# Side-chain swaps in an antibody Fv modelled against an Oscillospiraceae Se/S carrier-like protein

An arginine projects from a strand of the target, the putative Se/S carrier protein-like domain-containing protein from Oscillospiraceae, and meets a glutamate in CDR-H3 of the starting Fv. The site also includes a hydrophobic patch and a basic region at the end of a helix. None of these binders has been made or assayed; all structures and binding effects are computed.

Target sequence: MMYYLLSFSSTHDGIATKMHLRNKFDFTILPTPREIHASCGISIRIHGEDIDSIIALLASLKLNSDRVQIYRIITENEKNVYEPIQKAPT

Starting Fv: VH: EVHLVESGGGLVQPGRSLRLSCAASGFTVRDATMHWVRQAPGKGLEWVSDIEAGTGDTGYADSVKGRFTVSRDNAKNSLYLQMNSLRGEDTAIYYCAKDRDPNTYNEYPAIDVWGQGTTVTVSS VL: DIQMTQSPILLSASVGDRVTITCRASQSIFIFLNWYQQRTNGSPRLLIYASDDLESGVPSRFSGSGSGTDFTLTINSLQPDDEADYYCQQVQDEHSYTFGAGTRLEIK

Predicted complex (target, then binder):
Amino acid sequence: MMYYLLSFSSTHDGIATKMHLRNKFDFTILPTPREIHASCGISIRIHGEDIDSIIALLASLKLNSDRVQIYRIITENEKNVYEPIQKAPT
Amino acid sequence: EVHLVESGGGLVQPGRSLRLSCAASGFTVRDATMHWVRQAPGKGLEWVSDIEAGTGDTGYADSVKGRFTVSRDNAKNSLYLQMNSLRGEDTAIYYCAKDRDPNTYNEYPAIDVWGQGTTVTVSS
Amino acid sequence: DIQMTQSPILLSASVGDRVTITCRASQSIFIFLNWYQQRTNGSPRLLIYASDDLESGVPSRFSGSGSGTDFTLTINSLQPDDEADYYCQQVQDEHSYTFGAGTRLEIK
């Protein structure tokens, strides 16, 4: 199972995204991992099968790449590595 | 069934050392972030230390840094707190506690299982 | 360490009342605040996580709100079993998971 992490540049955007995901998708809200340099401490982990739908949701909220960054989560030796992506798979 | 049992508390003089133990059952201690939390008589909860699932990275409250050391023994499925240079303000019930996410590194941090506690009294 | 300030320290209320308990962080913790209940002679129990998410098995009369530095636990329609100490805990600062000093709720 592949997972992605959304990180936000503002608390407002993180909370707004959480609210729009609620009751539509499975997700986990998290403190932003220490490995990620972000201006806001809110991150959201999502299932890889939902990435295209959630990118569409982010676009509908006018959340461009300046306001939300997307990472693929790779687990190596019981440790997460966060790999930035430019575009989710379609 | 997840269960935590603390031991090793007692009466000790200031400046001395004491080692607390926590035996875990129902889960693998290495796969969970584990905490020590204390409660002084008539006072609230105070977070003391953690040891992270898998990595074993540790953290300490400012009040105990340099004096206390948390560790785990995966073969015995146990958590320990080595307490050196004990002071009167360390007098408390010490709880062993498990974070809710025993097997993942991306879950929300929250303590969901607590032991019954072991009492440490530091007095001359 | 991030300081967590709870108020009130002591709260006295009647069955059926609506009460609020507040928690203030010394710096922004975004939404990463938990609420715990500890009854007399009991171990703490998680009630609310991530500011407003209700833990499974916790009655819906408990609710949480807030972001940034100011957070509130609300108990609607108090029950006798709600007599307890309540603690907030921040979990924003990795390896430094500070509790508030607690609020004692007494039922008249």

Numbering is sequential along each chain and follows no antibody scheme. Binder residues are marked VH or VL, and unmarked residues, such as that arginine, Arg45, belong to the target. Each mutant derives from the parent, the best design so far.

## VH p.Asn106Phe and VL p.Ile31Glu

With these swaps, predicted binding weakens. In CDR-H3, VH Phe106 trades hydrogen bonds to Asn80 and Tyr82 for packing against Leu30, Arg45, Ile73 and Asn80. In CDR-L1, VL Glu31 gives up Ile15, Ile29 and Ile42 and pairs with Lys18, which loses its salt bridge to VL Asp53. Uncovering those hydrophobic residues is one plausible cost.

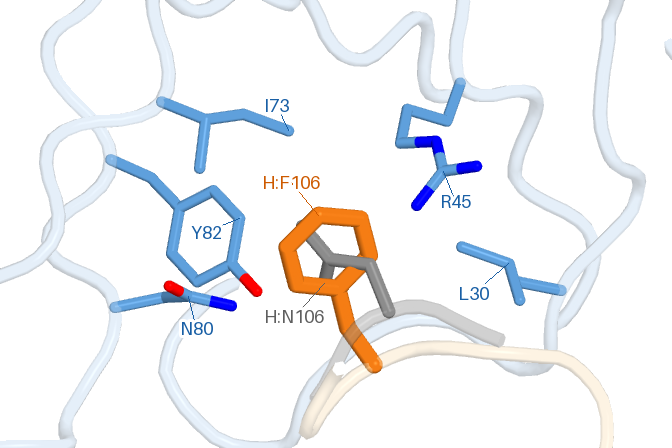
VH p.Asn106Phe is shown with the old side chain gray, the new one orange, and target Leu30, Arg45, Ile73, Asn80 and Tyr82 blue. Throughout, dashed lines are the polar contacts of just the one model drawn; some don't hold up in repeat predictions, and the text doesn't count them.

## VH p.Asn106Gln and VL p.Val91Leu

This mutant's predicted classification is strongly affinity-reducing. In the parent, VH Asn106 hydrogen-bonds to Asn80 and Tyr82, and VL Val91 in CDR-L3 grazes Pro31. Both swaps lengthen a side chain without changing its chemistry, but the mutant cannot be placed reliably on the target, so the cause is unresolved.

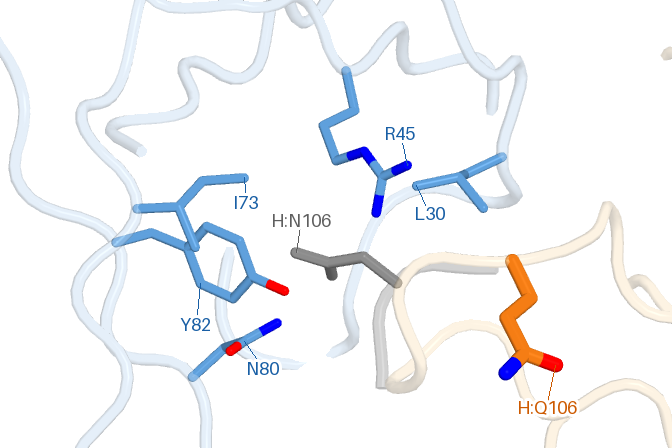
VH p.Asn106Gln is overlaid on the parent's pose near target Leu30, Arg45, Asn80 and Tyr82.

## VH p.Asn103Glu and VL p.Phe32Leu

Put simply, these swaps are expected to make the binder stick more tightly. VH Asn103 in CDR-H3 has no stable partner, whereas the glutamate rests against Tyr3 and hydrogen-bonds to it. VL Leu32 in CDR-L1 keeps Pro31 and Ile42 but releases Ile29 and Leu30. VH Thr104 also gains contact with Tyr3 and a hydrogen bond to Arg45, and VH Pro109 reaches Pro31. Better seating of CDR-H3 may explain the gain, though either swap could contribute. Both enter the parent.

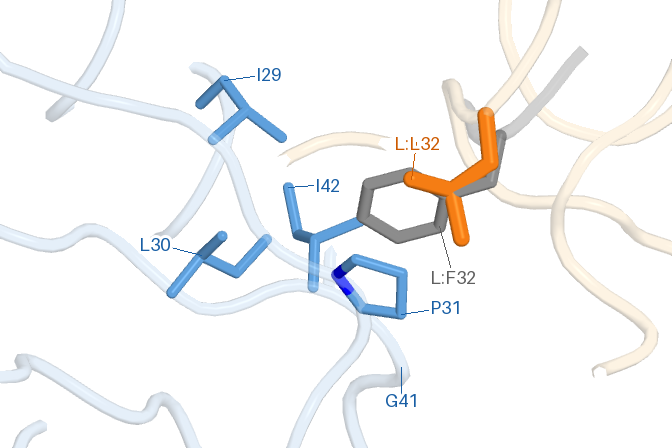
VL p.Phe32Leu is shown with target Ile29, Leu30, Pro31, Gly41 and Ile42.

## VH p.Tyr105Arg, VH p.Asn106Glu and VL p.Phe30Tyr

The model says these swaps strengthen the interface. VH Arg105 retains the tyrosine's contacts with Thr75 and Glu78, adding packing against Lys79 and a hydrogen bond to the Glu78 backbone. VH Glu106, like the parent's asparagine, hydrogen-bonds to Tyr82 and, through its backbone, to Arg45. VL Tyr30 in CDR-L1 still covers Thr11, Gly41 and Ile42. The long arginine supplies the visible additions, but its effect is not isolated. All three swaps carry forward.

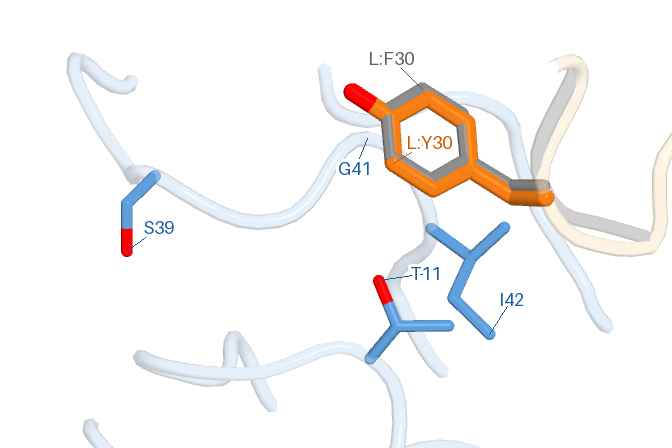
VL p.Phe30Tyr is shown with target Thr11, Ser39, Gly41 and Ile42.

## VH p.Ala32Tyr and VL p.Val91Ala

If we introduce these swaps, we see much looser predicted binding. VH residue 32 in CDR-H1 has no lasting target contact in either form, and VL residue 91 still only brushes Pro31. Yet the pose shifts, separating VH Arg30 from Glu78 and VH Glu103 from Tyr3. Altered side-chain volume may disturb the loops indirectly.

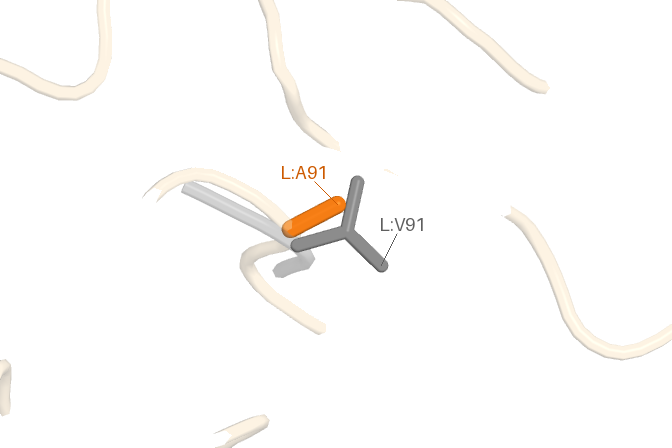
VL p.Val91Ala is shown with no target residue close enough to draw.

## VH p.Asp31Ser, VH p.Ala32Tyr and VH p.Glu52Lys

With these swaps, computed binding weakens sharply. None of these CDR-H1 and CDR-H2 positions holds the target before or after. However, VH Glu103 and VH Thr104 lose Tyr3, and VH Glu103 lies near the like-charged Glu78. Both mutants containing VH Tyr32 thus lose contact with Tyr3, which casts suspicion on the bulky ring without proving it responsible.

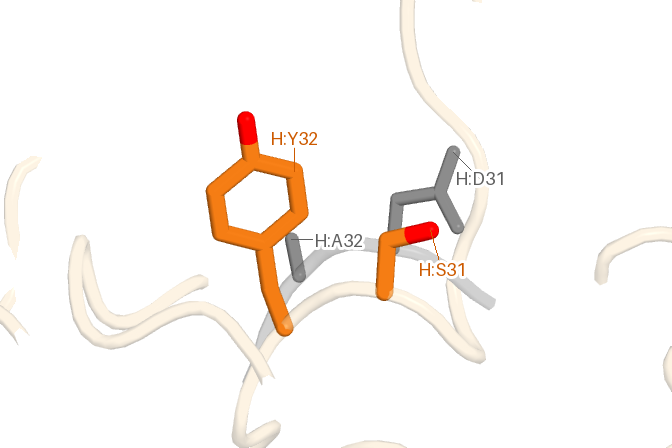
VH p.Asp31Ser and VH p.Ala32Tyr are shown with no target residue in drawing range.

## VH p.Tyr108Phe, VH p.Pro109Asp and VL p.Asp53Gly

The prediction classes this mutant as strongly affinity-reducing. In the parent, VH Tyr108 lies against Ile29, VH Pro109 against Pro31, and VL Asp53 in CDR-L2 forms salt bridges with Lys18 and Arg22. No dependable pose emerges for the mutant. Removing an acid from the basic region and adding one beside a nonpolar proline could both be costly.

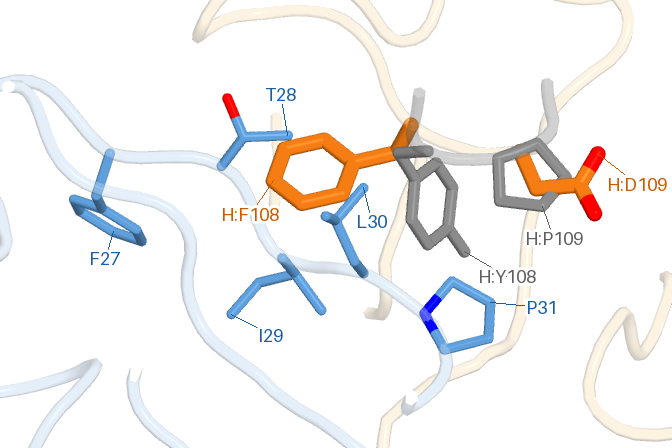
VH p.Tyr108Phe and VH p.Pro109Asp are overlaid on the parent's pose beside target Phe27 through Pro31.

## VH p.Arg30Gly, VH p.Glu103Gln and VL p.Leu32Phe

Put simply, this binder is predicted to stick far less tightly. VH Gly30 cannot keep the salt bridge to Glu78. VH Gln103 loses the glutamate's hold on Tyr3 and its salt bridge to Arg45, and VH Thr104 leaves both residues too. The restored VL Phe32 regains Ile29 and Leu30, but that broader packing apparently cannot offset the VH losses.

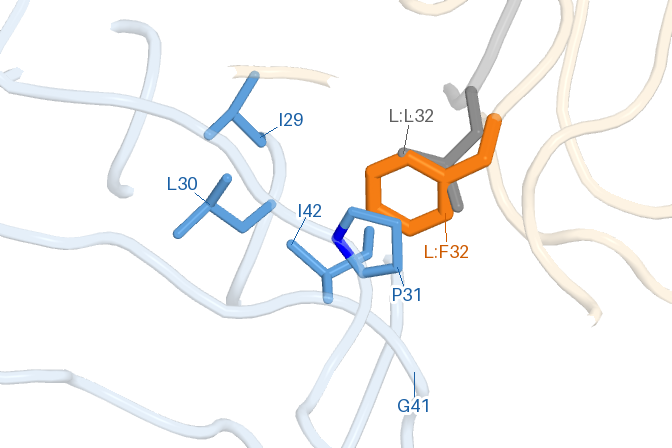
VL p.Leu32Phe is shown with target Ile29, Leu30, Pro31, Gly41 and Ile42.

## VH p.Arg30Trp, VH p.Glu107Thr and VL p.Asp52His

The model says these swaps greatly weaken the interface. Each replaces a salt-bridging residue: VH Arg30 pairs with Glu78, VH Glu107 with Arg45, and VL Asp52 with Lys18 and Arg22. Lost charge complementarity is a likely explanation, although the mutant's placement is too uncertain to reveal new contacts.

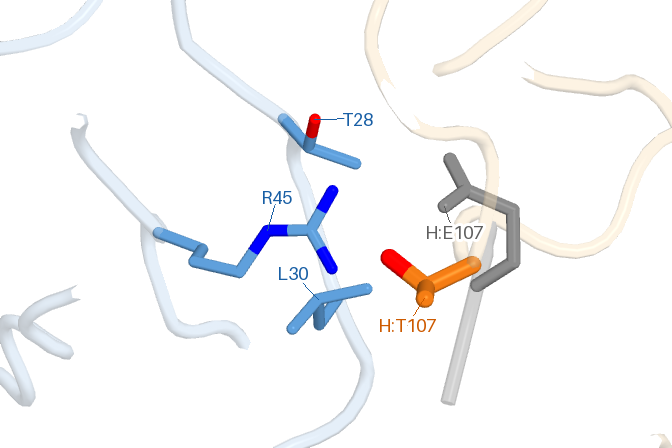
VH p.Glu107Thr is shown with target Thr28, Leu30 and Arg45.

## VH p.Glu106Arg, VL p.Leu32Asn and VL p.Asp52Tyr

If we make these swaps, we expect much looser binding. VH Arg106 loses the Tyr82 hydrogen bond and brings positive charge close to Arg45. VL Asn32 exchanges Ile42 packing for a hydrogen bond to the Gly41 backbone, and VL Tyr52 touches Ile15 instead of pairing with Lys18 and Arg22. The pose shifts, and VH Glu103 and VH Thr104 leave Tyr3. Repulsion and lost salt bridges probably outweigh new packing elsewhere.

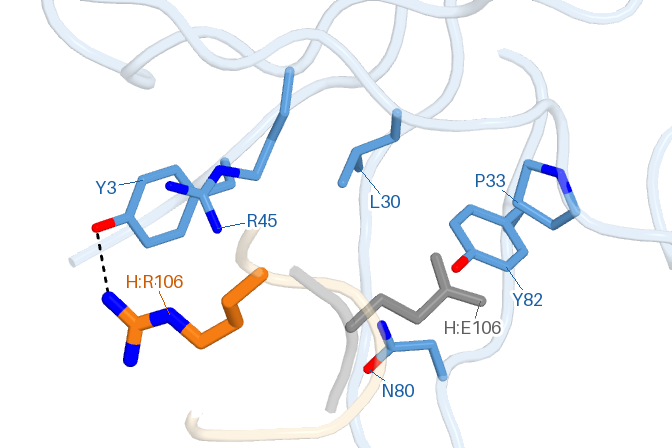
VH p.Glu106Arg is shown with target Tyr3, Leu30, Arg45, Asn80 and Tyr82.

## VH p.Glu106Thr and VL p.Asp53Tyr

With this pair, modelled binding weakens greatly. VH Thr106 loses the hydrogen bonds to Arg45 and Tyr82 and merely skims Thr28. VL Tyr53 lies against Lys18, Arg22 and Phe27, but a neutral ring cannot reproduce the aspartate's salt bridges. CDR-H3 again loses its Tyr3 contacts, so both chains may contribute to the decline.

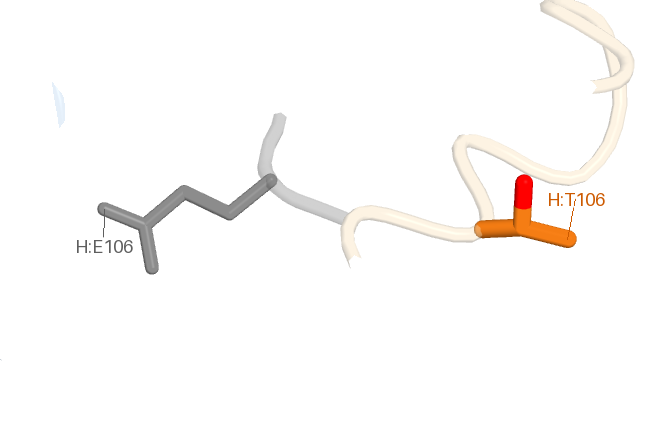
VH p.Glu106Thr is shown with the parent overlaid on the new pose and no target residue near enough to draw.

## VL p.Tyr30Leu and VL p.Leu32Lys

This mutant's computed classification is strongly affinity-reducing. The parent's VL Tyr30 covers Thr11, Gly41 and Ile42, while VL Leu32 contacts Pro31 and Ile42. The mutant has no trustworthy bound arrangement. Losing the flat ring and placing a charge against nonpolar surface are both plausible penalties.

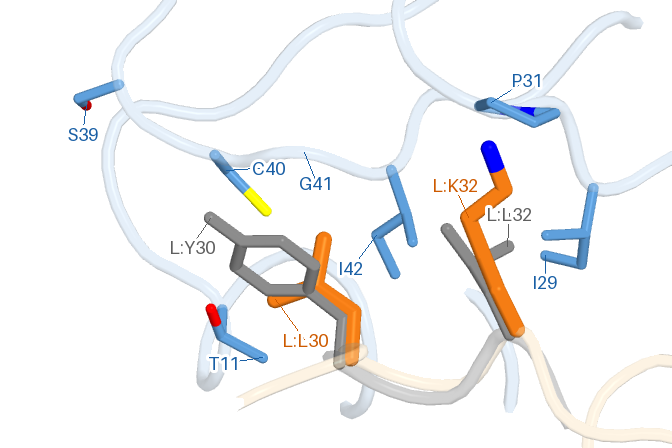
VL p.Tyr30Leu and VL p.Leu32Lys are overlaid on the parent's pose near target Thr11, Pro31, Gly41 and Ile42.

## VH p.Arg30His and VH p.Pro109Phe

Put simply, these swaps are expected to make the binder hold far less tightly. They replace the arginine paired with Glu78 and the proline resting on Pro31. Exchanging a compact, backbone-restraining proline for phenylalanine might reshape CDR-H3, but the modelled complex is too uncertain to show this.

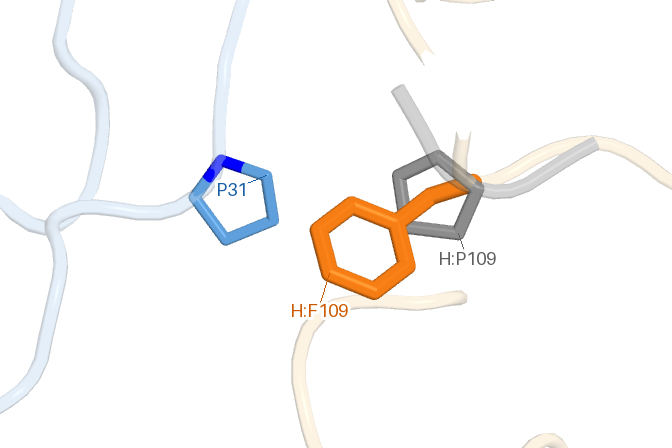
VH p.Pro109Phe is overlaid on the parent's pose beside target Pro31.

## VH p.Thr33Asn and VH p.Glu106Ile

The model says this pair strengthens the interface. VH Ile106 gives up the Tyr82 hydrogen bond, keeps its backbone bond to Arg45 and gains packing against Leu30. VH residue 33 in CDR-H1 has no persistent target contact before or after. The hydrophobic match with Leu30 may help, though an indirect effect of VH Asn33 remains possible. Both swaps join the parent.

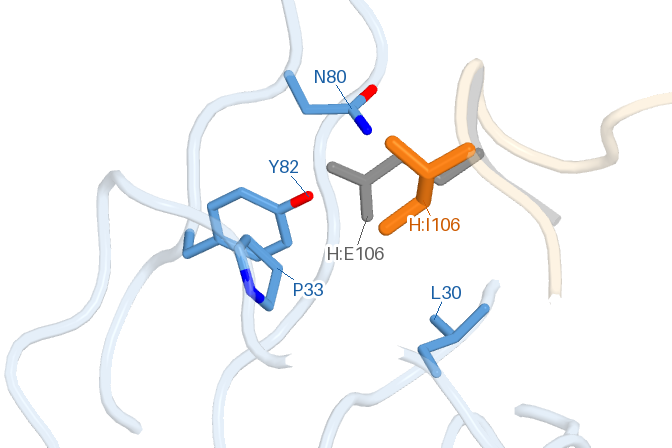
VH p.Glu106Ile is shown with target Leu30, Pro33, Asn80 and Tyr82.

## VH p.Ile106His and VL p.Asp53Glu

If we introduce these swaps, we see looser modelled binding. VH His106 keeps Leu30 and Arg45, reaches Pro31 and Pro33, and hydrogen-bonds to the Pro31 backbone. The longer VL Glu53 retains Arg22 but loses Lys18. Meanwhile, VH Thr104 loses its Arg45 packing and Asn80 bond, and VH Tyr108 leaves Ile29. These scattered losses seem to exceed the local gains.

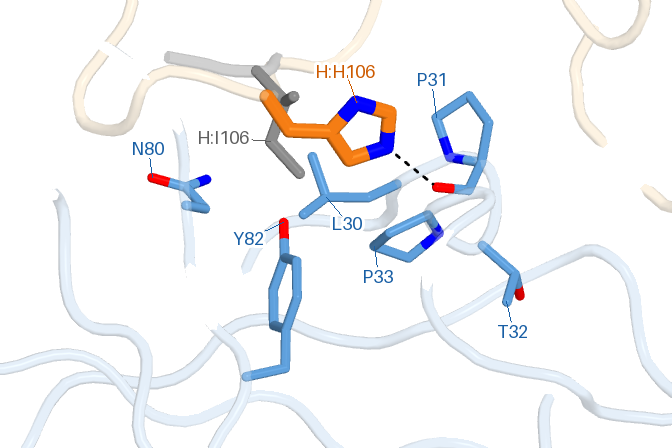
VH p.Ile106His is shown with target Leu30 through Pro33, Asn80 and Tyr82.

## VH p.Glu103Asp, VH p.Ile106Val and VH p.Glu107Leu

With these swaps, predicted binding falls steeply. The shorter VH Asp103 and VH Val106 lose Tyr3 and Leu30, respectively, and only graze Arg45. VH Leu107 lies against Leu30 and Arg45 without the former salt bridge, and VH Thr104 also sheds contacts. Reach and charge may both matter along this loop.

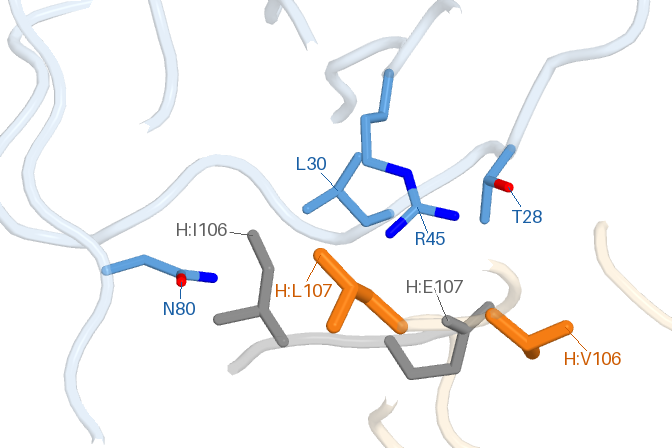
VH p.Ile106Val and VH p.Glu107Leu are shown near target Thr28, Leu30, Arg45 and Asn80, with the parent overlaid on the new pose.

## VL p.Tyr30Trp and VL p.Glu94Asp

The prediction classes this mutant as affinity-reducing. VL Trp30 contacts Thr11, Cys40, Gly41 and Ile42, as the parent's tyrosine does, and VL Asp94 in CDR-L3 preserves the salt bridge to Arg34. The contacts do not explain the decline.

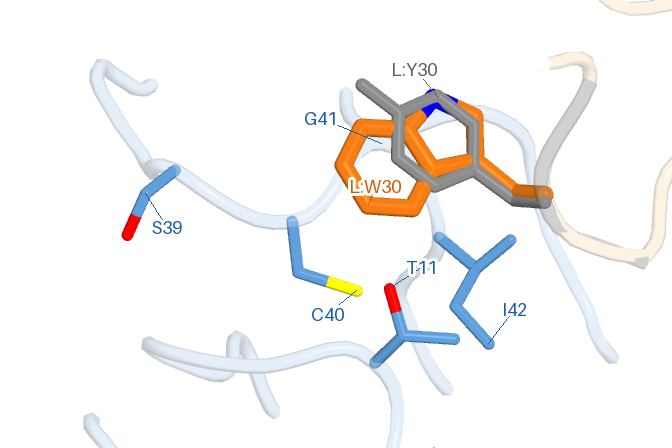
VL p.Tyr30Trp is shown with target Thr11 and Ser39 through Ile42.

## VH p.Tyr108Glu and VL p.Asp52Glu

Put simply, this pair is predicted to make the binder stick much less tightly. One swap replaces the ring lying on Ile29 with a charge, and the other lengthens the acid paired with Lys18 and Arg22. Either could spoil the fit, but no credible pose is available to distinguish them.

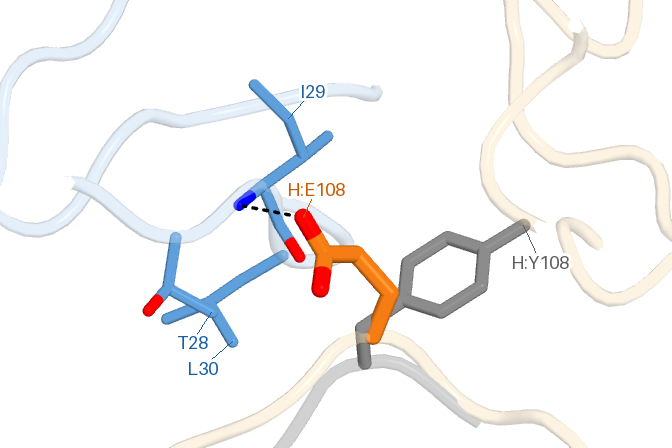
VH p.Tyr108Glu is shown with target Thr28, Ile29 and Leu30.

## The retained swaps and what the target wants

The best design is the parent established by VH p.Thr33Asn and VH p.Glu106Ile. Relative to the start, it carries VH p.Thr33Asn, VH p.Asn103Glu, VH p.Tyr105Arg, VH p.Asn106Ile, VL p.Phe30Tyr and VL p.Phe32Leu. Its predicted binding is far better, and its interface is modelled with confidence.

Final Fv: VH: EVHLVESGGGLVQPGRSLRLSCAASGFTVRDANMHWVRQAPGKGLEWVSDIEAGTGDTGYADSVKGRFTVSRDNAKNSLYLQMNSLRGEDTAIYYCAKDRDPETRIEYPAIDVWGQGTTVTVSS VL: DIQMTQSPILLSASVGDRVTITCRASQSIYILLNWYQQRTNGSPRLLIYASDDLESGVPSRFSGSGSGTDFTLTINSLQPDDEADYYCQQVQDEHSYTFGAGTRLEIK

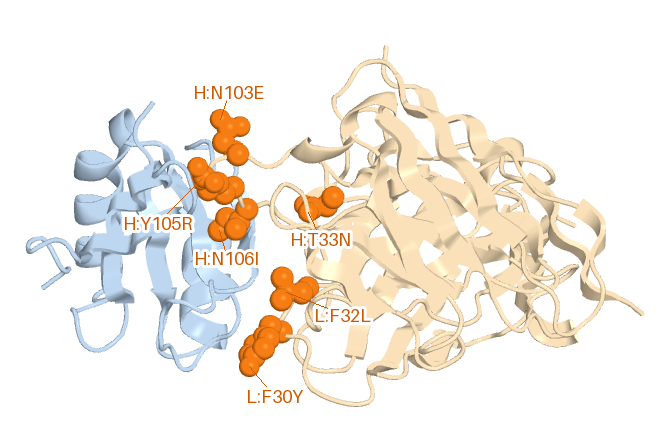
The final complex shows the target in pale blue and the binder in pale orange, with side chains that differ from the start as orange spheres.

Because every mutant combines swaps, preferences at single positions are inferences. The predictions favor a CDR-H3 seated around Arg45 and Tyr3, with VH Glu103 and VH Thr104 engaging both and VH Glu107 supplying a salt bridge to Arg45. VH Arg105 extends toward Thr75, Glu78 and Lys79, while VH Ile106, VH Tyr108 and VH Pro109 offer nonpolar surfaces to Leu30, Ile29 and Pro31. Hydrophobicity at VH position 106 is no guarantee, since mutants containing phenylalanine or valine there fare worse.

In CDR-L1, the predictions favor the aromatic VL Tyr30 and aliphatic VL Ile31 and VL Leu32 around Ile42. They also favor the short acids VL Asp52 and VL Asp53 facing Lys18 and Arg22, and VL Glu94 facing Arg34. They disfavor charges on the hydrophobic patch, positive charge beside Arg45, removal or resizing of the interacting acids, and swaps outside the interface that draw CDR-H3 away from Tyr3.